The starting design is a 91-residue minibinder against a class I/II-fold pyridoxal phosphate-dependent aminotransferase from Bacteroidota. The sequence shown may be one domain of that enzyme.

Target: MLNIEFIIIETNPQYMMKLWRNINYFKDLLLSNGFNIGSPTSAIIPVKIGDINKTLLVGKLLLEKGIHANPIMYPAVAKKDARIRFNLTANHELDHLDKAVMALIQINEIINIK

Starting design: SLKEALDRVFEELFAKLGASAEYDEEKEELKITKDGKTRTIPLGEVIEEMREEGYSDEEIAMNMREIFAILIEEARERIKNKNGEHVHALN

Co-folded model of the target and the binder:
């Protein structure tokens, strides 16, 4: 019933398939809009920005739009490898994923994060 | 092989939770054992979709590790949310 039981309940086939579909949908949307997501076969989806100051600003602007995504930068990664990390869940709806990518598009028009 | 790759990543992942794990290739199921209790999770449909997209056995196994890491973190966030915090996380 502790963590192991909850994990097993959450990984039933219906939730796993929904998570997989959300991952693929988000990757396809990011790629079709020209964002750098690193390895296309990874289920952990970063948006690679590189610049620490831009990465911090992107995180702040996403949060102002109600989108929680983690800026990952030095010392967790090399200074040149700063990125925004998105973790999807099975419970995300597609319109939530659409909103996240639209926010990135709008931000990129202002500060060029591609 | 896919079984060897899946066994490697699942054993490492579930050892951190005090469990053992083994992929049953015939049934296409993950078998998780803790405290003498065994549970199974069917993986066949997701594995088939990954193969259709051209993923190698190693890529399938690493994706499965990443997917289960996401599901474990989601379970932890649900415990935190029972403490009165409700946040949308795209981490």
């Amino acid at each position: 019933m502790l963590n192991i039981e909850f994990i097993i309940i959450e990984t039933n086939p219906q939730y796993m398939m929904k998570l997989w579909r959300n991952i693929n949908y988000f990757k396809d949307l990011l790629l079709s809009n020209g964002f750098n997501i690193g390895s296309p076969t990874s289920a952990i989806i970063p948006v690679k920005i590189g610049d620490i100051n831009k990465t911090l600003l992107v995180g702040k602007l996403l949060l102002e739009k109600g989108i929680h995504a983690n800026p990952i930068m030095y010392p967790a990664v090399a200074k040149k490898d700063a990125r925004i990390r998105f973790n999807l869940t099975a419970n995300h709806e597609l319109d939530h994923l659409d909103k996240a990518v639209m926010a990135l598009i709008q931000i990129n028009e202002i500060i060029n994060i591609k | 092989s896919l079984k060897e790759a899946l066994d490697r990543v699942f054993e490492e992942l579930f050892a951190k939770l005090g469990a053992s794990a083994e992929y049953d290739e015939e049934k296409e199921e993950l078998k998780i054992t803790k405290d003498g209790k065994t549970r199974t999770i069917p993986l066949g449909e997701v594995i088939e979709e990954m193969r259709e997209e051209g993923y190698s056995d190693e890529e399938i196994a690493m994706n499965m590790r990443e997917i289960f890491a996401i599901l474990i973190e989601e379970a932890r966030e649900r415990i935190k949310n029972k403490n009165g915090e409700h946040v949308h996380a795209l981490n």

Binder helices 2 and 3 lie against target Met16, Met17, Leu19 and Trp20, with helix 3 also reaching the target's Thr41–Ile44 loop. Helix 1 and strands 2 and 3 meet the target's N-terminal segment. All structures and binding changes here are computational predictions, not observations.

Residues are the binder's unless marked as the target's. Each trial modifies the reference, the best design so far, and changes carry forward only where stated.

## Trial 1

Model output for p.Glu59Lys/p.Leu71Ala/p.Ile79Val: essentially unaltered binding. In helix 3, Lys59 loses contact with target Thr41, Ala71 trades target Thr11 and Leu19 for Tyr15, and Val79 reaches target Met1. Gains and losses may balance.

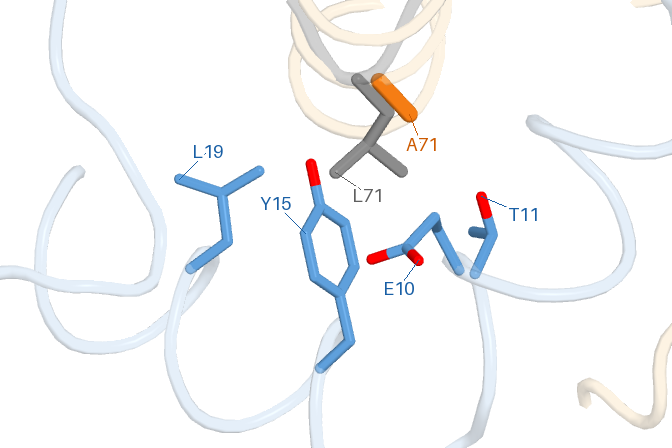
p.Leu71Ala near target Thr11, Tyr15 and Leu19, with old side chains gray, new ones orange and target residues blue. The close-ups each come from a single predicted structure, whose polar contacts are dashed; the text follows the consensus of the predictions, so the two can differ.

## Trial 2

Should the binder carry p.Tyr55Trp/p.Glu59Asp/p.Ile72Gly, its predicted affinity will hold steady. Trp55, in a loop, keeps tyrosine's contacts with target Trp20 and Thr41, and Asp59 still meets target Thr41. Gly72 gives up most packing against target Ile7, apparently at little cost.

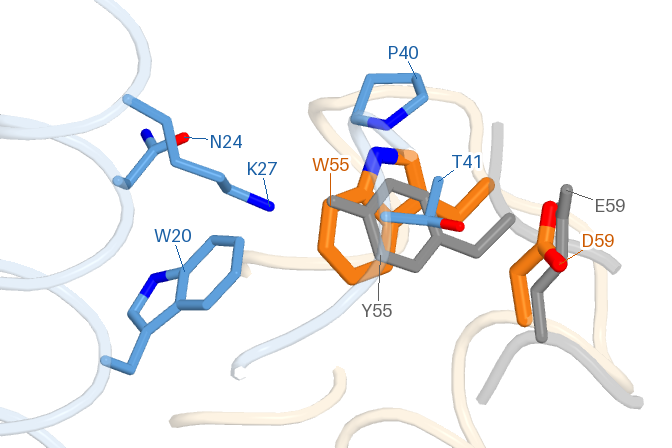
p.Tyr55Trp/p.Glu59Asp near target Trp20 and Thr41.

## Trial 3

The short version for p.Arg39Lys/p.His88Gln/p.Leu90Val: likely no change in predicted binding. Lys39, on strand 3, rests against target Ile8 as arginine does. The C-terminal changes remove only glancing contacts with target His68.

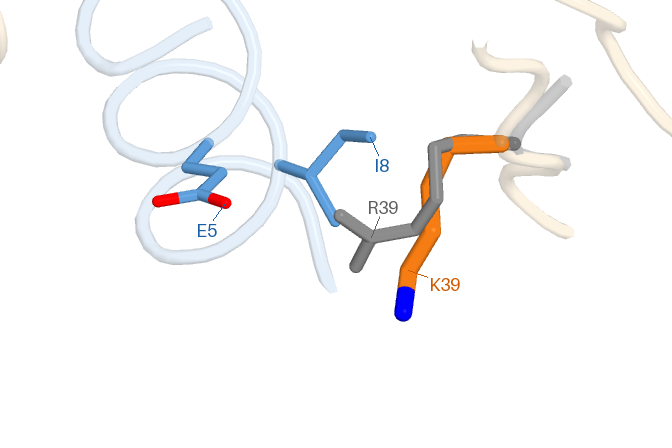
p.Arg39Lys near target Glu5 and Ile8.

## Trial 4

In modelled binding, p.Arg39Ala/p.Leu90Val leaves the binder on par with the reference. Even alanine reaches target Ile8, suggesting that arginine's length and charge add little here. Val90, like leucine, only grazes target His68.

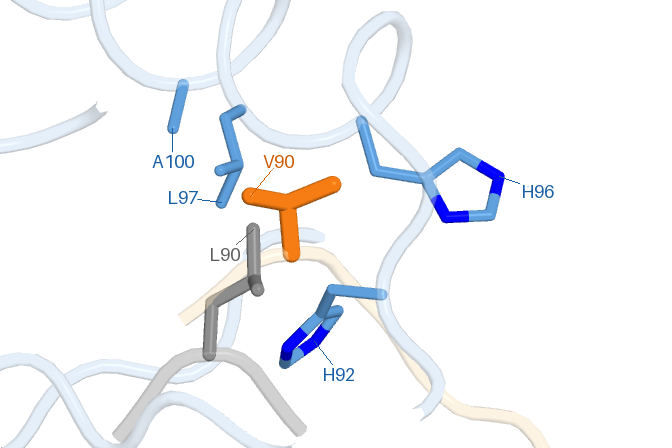
p.Leu90Val near target His92, His96 and Leu97, with the old binder laid onto the new pose.

## Trial 5

Model output for p.Glu49Lys/p.Ala75Pro: impaired binding. Lys49, in helix 2, keeps target Met17 but loses glutamate's packing and hydrogen bond with target Trp20. Pro75 loses a faint contact with target Ile7 and may distort helix 3. The pose shifts, and either change could be responsible.

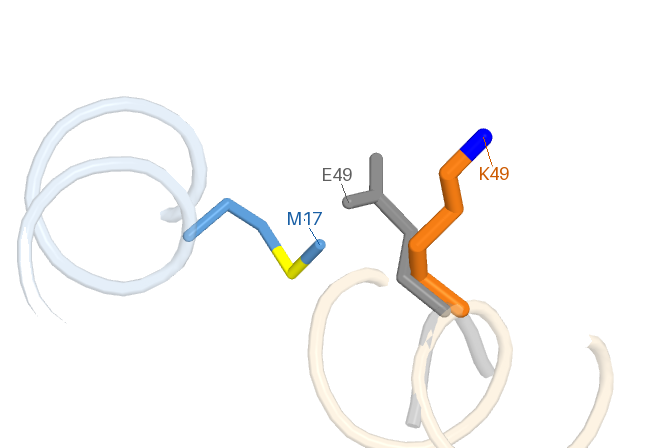
p.Glu49Lys beside target Met17, with the old binder laid onto the new pose.

## Trial 6

With p.Glu49Tyr/p.Ala89Leu, affinity is expected to fall. Tyr49 still lies against target Met17 and Trp20, but without the hydrogen bond. Leu89 merely brushes the target. Glu49 also loses that bond in trials 1, 3 and 4 without penalty, so the missing negative charge may matter more.

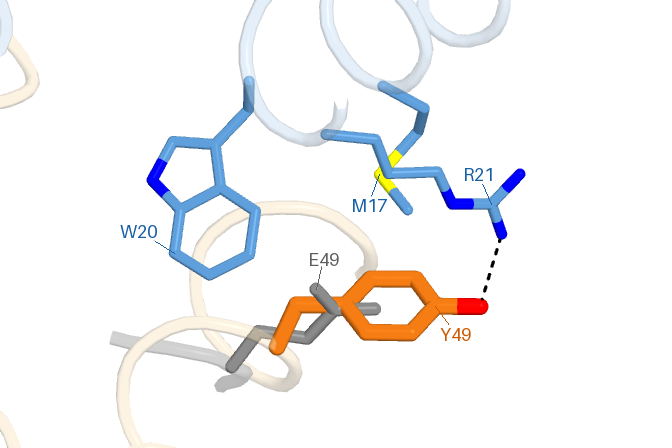
p.Glu49Tyr near target Met17, Trp20 and Arg21.

## Trial 7

The short version for p.Glu59Asp/p.Ile67Asn/p.Leu71Pro: likely far worse predicted binding. No reliable pose emerges. Asp59 is tolerated in trial 2, which points to the other changes. Asn67 puts a polar group where isoleucine meets target Trp20, while Pro71 replaces the leucine against target Thr11 and Leu19 and probably disrupts helix 3.

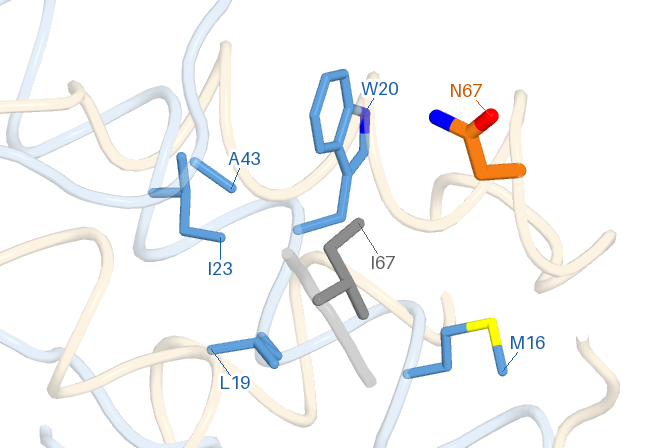
p.Ile67Asn near target Leu19 and Trp20, with the variant laid onto the earlier design's pose.

## Trial 8

For predicted binding, p.Arg39Asp/p.Ile41Leu/p.Glu45Asp puts the binder level with the reference. Asp39 retains contact with target Ile8 despite the reversed charge. Leu41, on the same strand, sits closer to target Thr11, while the shorter Asp45 in helix 2 withdraws from target Met17.

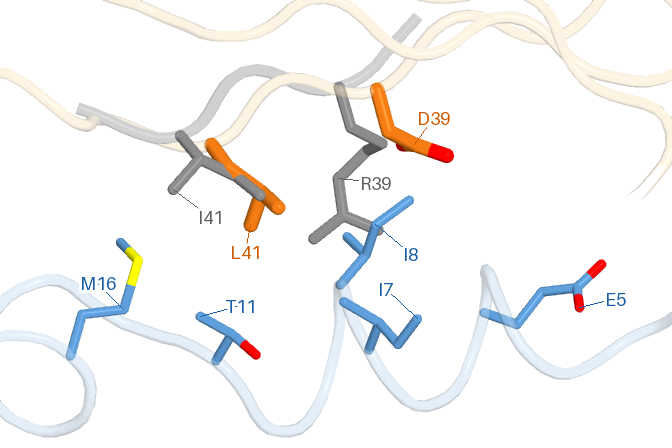
p.Arg39Asp/p.Ile41Leu near target Ile8, Thr11 and Met16.

## Trial 9

Model output for p.Lys34Arg/p.Glu66Asp: improved binding, and this design becomes the reference. Arg34, on strand 2, still contacts target Ile4. Asp66, in helix 3, preserves the hydrogen bonds to target Ser42 and the Ala43 backbone, along with packing against target Ala43 and Ile44.

These unchanged contacts do not explain the gain, although a shorter acid might seat the helix differently. Elsewhere, Glu53 takes over the hydrogen bond to target Trp20 from Glu49, which now forms a salt bridge with target Arg21. Glu74 gains a hydrogen bond to target Tyr15.

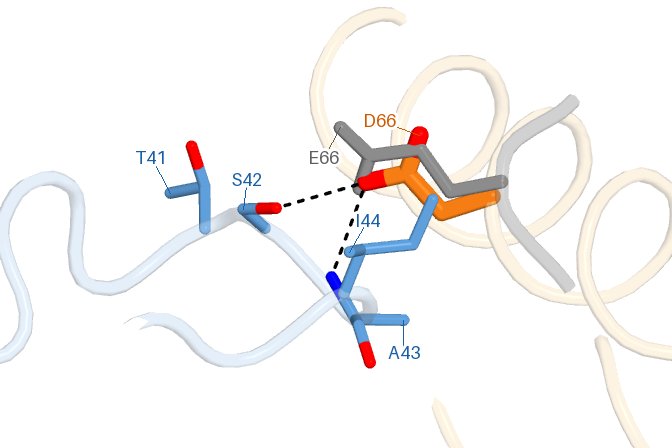
p.Glu66Asp near target Ser42, Ala43 and Ile44.

## Trial 10

Should the binder carry p.Glu49Ile/p.Ile67Val, its computed affinity will fall. Ile49 keeps the packing against target Met17 and Trp20 but cannot form the salt bridge with target Arg21, although Glu53 picks one up. The smaller Val67 still meets target Trp20, perhaps less snugly. Asp66 also loses its bond to target Ser42.

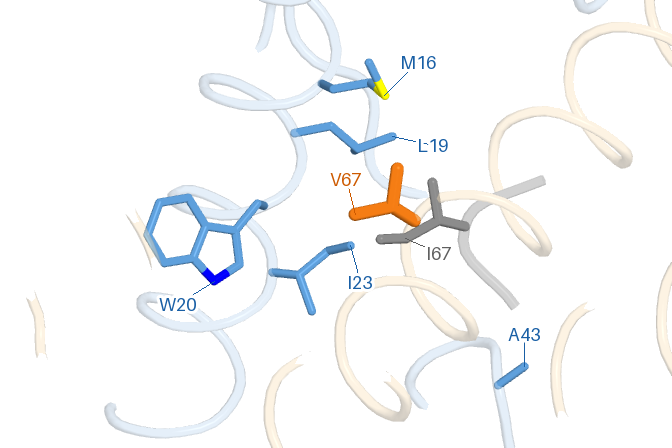
p.Ile67Val near target Met16, Leu19 and Trp20.

## Trial 11

The short version for p.Ile41Tyr/p.Glu49Asn: likely worse predicted binding. Tyr41 exchanges target Ile8 for Ile9, Glu10 and Met16, and hydrogen bonds to the target's Glu10 backbone. Asn49 hydrogen bonds to target Trp20 but loses the bridge to target Arg21, a loss that may outweigh the new contacts.

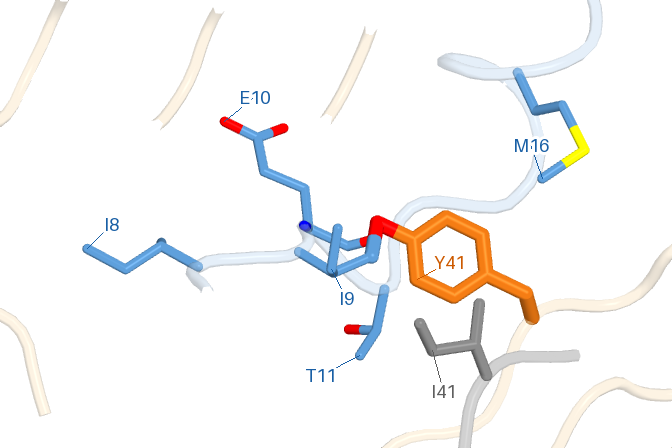
p.Ile41Tyr near target Ile9, Glu10 and Met16.

## Trial 12

In modelled binding, p.Arg34Lys/p.Asp66Glu/p.Val87Pro makes the binder inferior to the reference. Positions 34 and 66 keep their partners, and position 87 has no steady contact before or after. Glu53 and Glu74 lose their bonds to target Trp20 and Tyr15, respectively. This fits a reversal of trial 9, though proline in helix 3 may contribute.

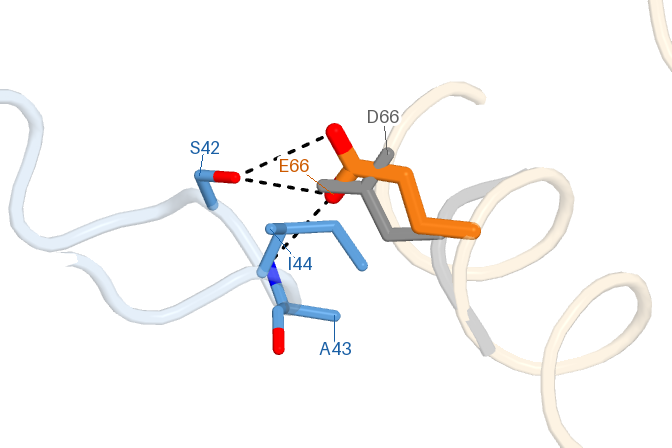
p.Asp66Glu near target Ser42, Ala43 and Ile44.

## Trial 13

Model output for p.Arg39His/p.Glu45Pro/p.Arg65Lys: improved binding, and all three changes enter the reference. Arg39 contacts target Ile8 and forms a salt bridge with target Glu5. His39 instead hydrogen bonds to target Asn3 and Glu10 and packs against target Phe6 and Ile7. Pro45 only skims target Met17, and Lys65 makes no steady contact.

The pose shifts, bringing Leu17 and Ala19 onto target Phe6. Histidine's compact ring, able to both pack and hydrogen bond, plausibly organizes this patch, but no variant isolates it.

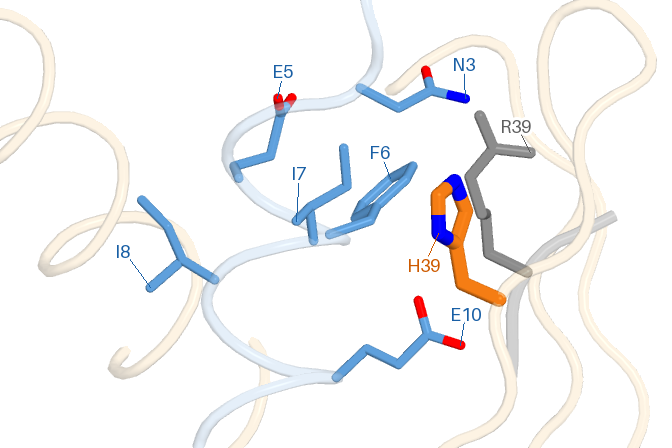
p.Arg39His near target Asn3, Phe6, Ile7 and Glu10.

## Trial 14

With p.Asn63Ser/p.Asp66Ser, affinity is expected to fall sharply. In helix 3, Ser63 loses asparagine's contact with target Trp20 and its hydrogen bonds to the backbone of target Thr41 and Ala43. Ser66 keeps target Ala43 but loses Ser42 and Ile44. The pose shifts, and the serines are probably too short to hold this loop.

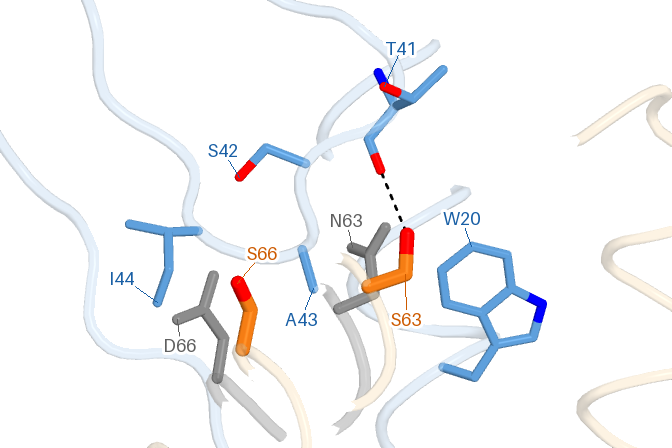
p.Asn63Ser/p.Asp66Ser near target Trp20 and Thr41–Ile44.

## Trial 15

The short version for p.Asp35Glu/p.Leu71Asn/p.Ile72Ala: likely much worse predicted binding. Leu71 sits among target Ile9, Tyr15, Met16 and Leu19, whereas Asn71 scarcely reaches the last two. Glu35, in a loop, and Ala72 lose only marginal contacts. Since alanine at 71 is tolerated in trial 1, the cost may reflect asparagine's polarity or the patch's greater importance in this pose.

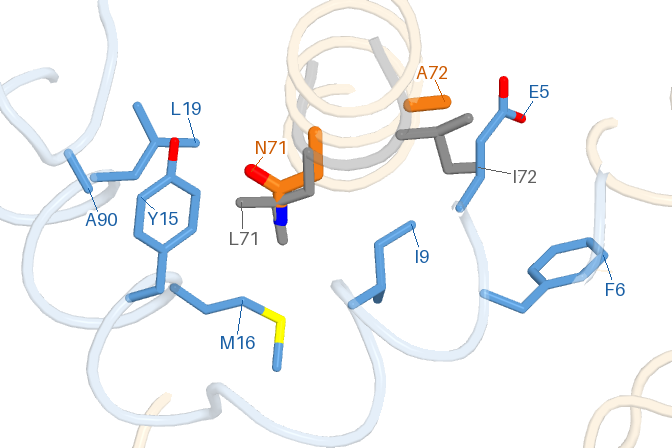
p.Leu71Asn/p.Ile72Ala near target Ile9, Tyr15, Met16 and Leu19.

## Trial 16

For predicted binding, p.His39Arg/p.Pro45Glu/p.Glu49Lys leaves the binder far inferior to the reference. Arg39 returns to target Ile8 without histidine's hydrogen bonds, and Glu45 regains target Met17. The pose shifts, and Phe14, Leu17 and Ala19 release target Phe6. Lys49 loses target Trp20 and Arg21, and may repel the latter. Both sites probably contribute.

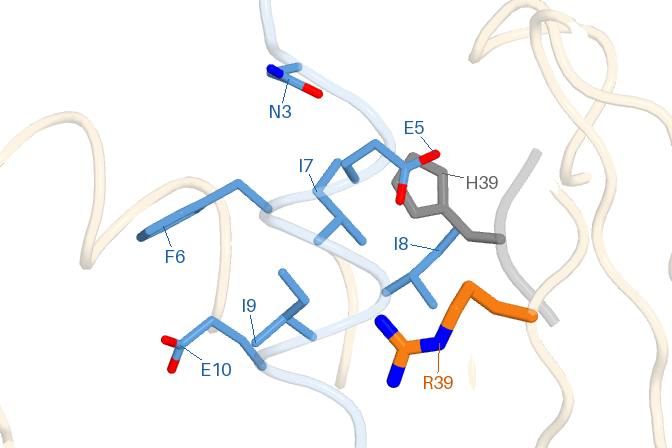
p.His39Arg near target Asn3, Phe6, Ile8 and Glu10.

## Trial 17

Model output for p.Ala19Pro/p.Met64Val/p.Glu74His: impaired binding. Pro19, in a loop, meets target Leu2 and Ile4 instead of Phe6, and the shorter Val64 leaves target Met16. His74 keeps target Thr89 but trades hydrogen bonds to target Ala90 and Asn91 for one to the target's Leu88 backbone. The pose shifts, and the causes cannot be separated.

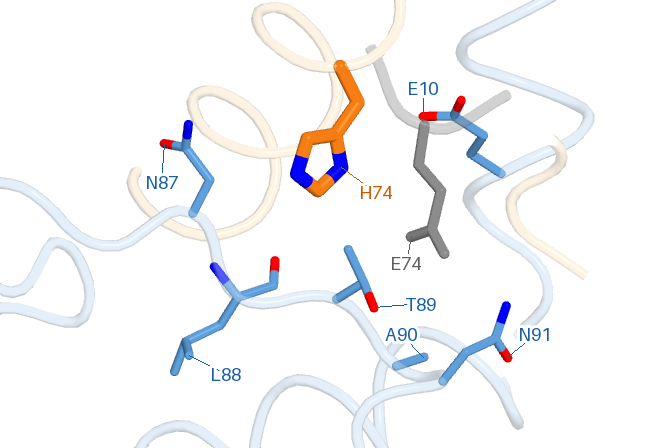
p.Glu74His near target Leu88, Thr89, Ala90 and Asn91.

## Trial 18

Should the binder carry p.Glu49Gln/p.Ala75Val, its predicted affinity will fall. Gln49 resembles glutamate but is uncharged, and loses target Trp20 and Arg21. Val75 meets target Leu2, Phe6 and Ile7 instead of Glu5 and Ile8. Its bulk may displace that segment, since the pose shifts and helix 1 loses target Phe6.

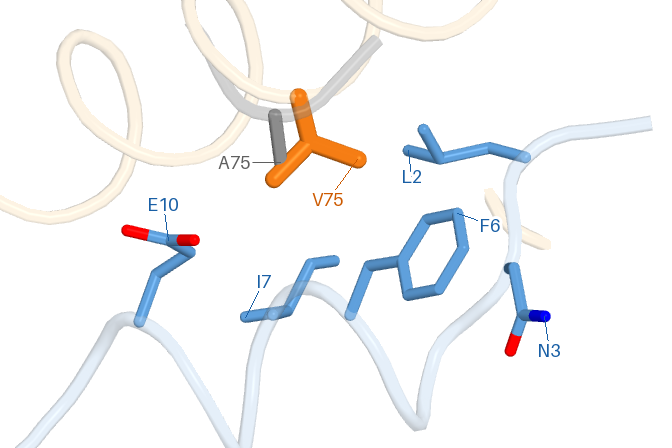
p.Ala75Val near target Leu2, Phe6 and Ile7, with the old binder laid onto the new pose.

## Final design

The best design comes from trial 13 and carries p.Lys34Arg/p.Arg39His/p.Glu45Pro/p.Arg65Lys/p.Glu66Asp. It is predicted to bind far better than the start, with a confidently modelled interface.

Final design: SLKEALDRVFEELFAKLGASAEYDEEKEELKITRDGKTHTIPLGPVIEEMREEGYSDEEIAMNMKDIFAILIEEARERIKNKNGEHVHALN

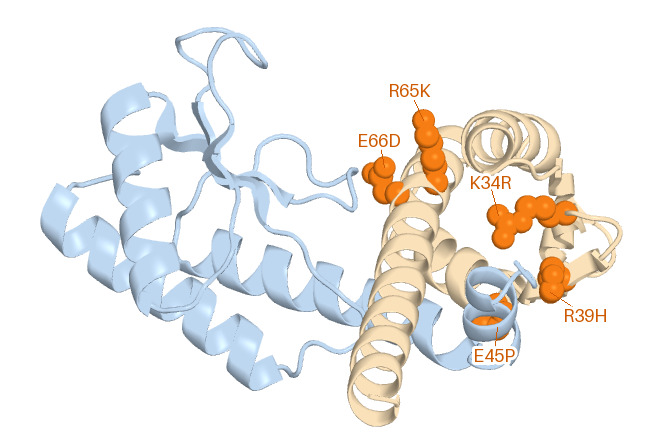
The final complex, with the target pale blue, the binder pale orange and side chains that differ from the start as orange spheres.

The predictions favor a hydrophobic core, with Val46, Met50, Met64, Ile67 and Leu71 covering target Met16, Leu19 and Trp20. Around it, they favor Asn63 and Asp66 hydrogen bonding to the target's Thr41–Ile44 loop, Glu74 near target Asn91, and an acid at 49 facing target Arg21. Every variant replacing Glu49 fares worse, although each carries other changes.

At the target's N-terminal segment, the favored arrangement has His39 and Arg34 supplying hydrogen bonds, Phe14, Leu17 and Ala19 surrounding target Phe6, and a small residue at 75. With the caveat that changes are always tested in groups, the predictions argue against polar residues at 67 and 71, serines at 63 and 66, and proline within helix 3.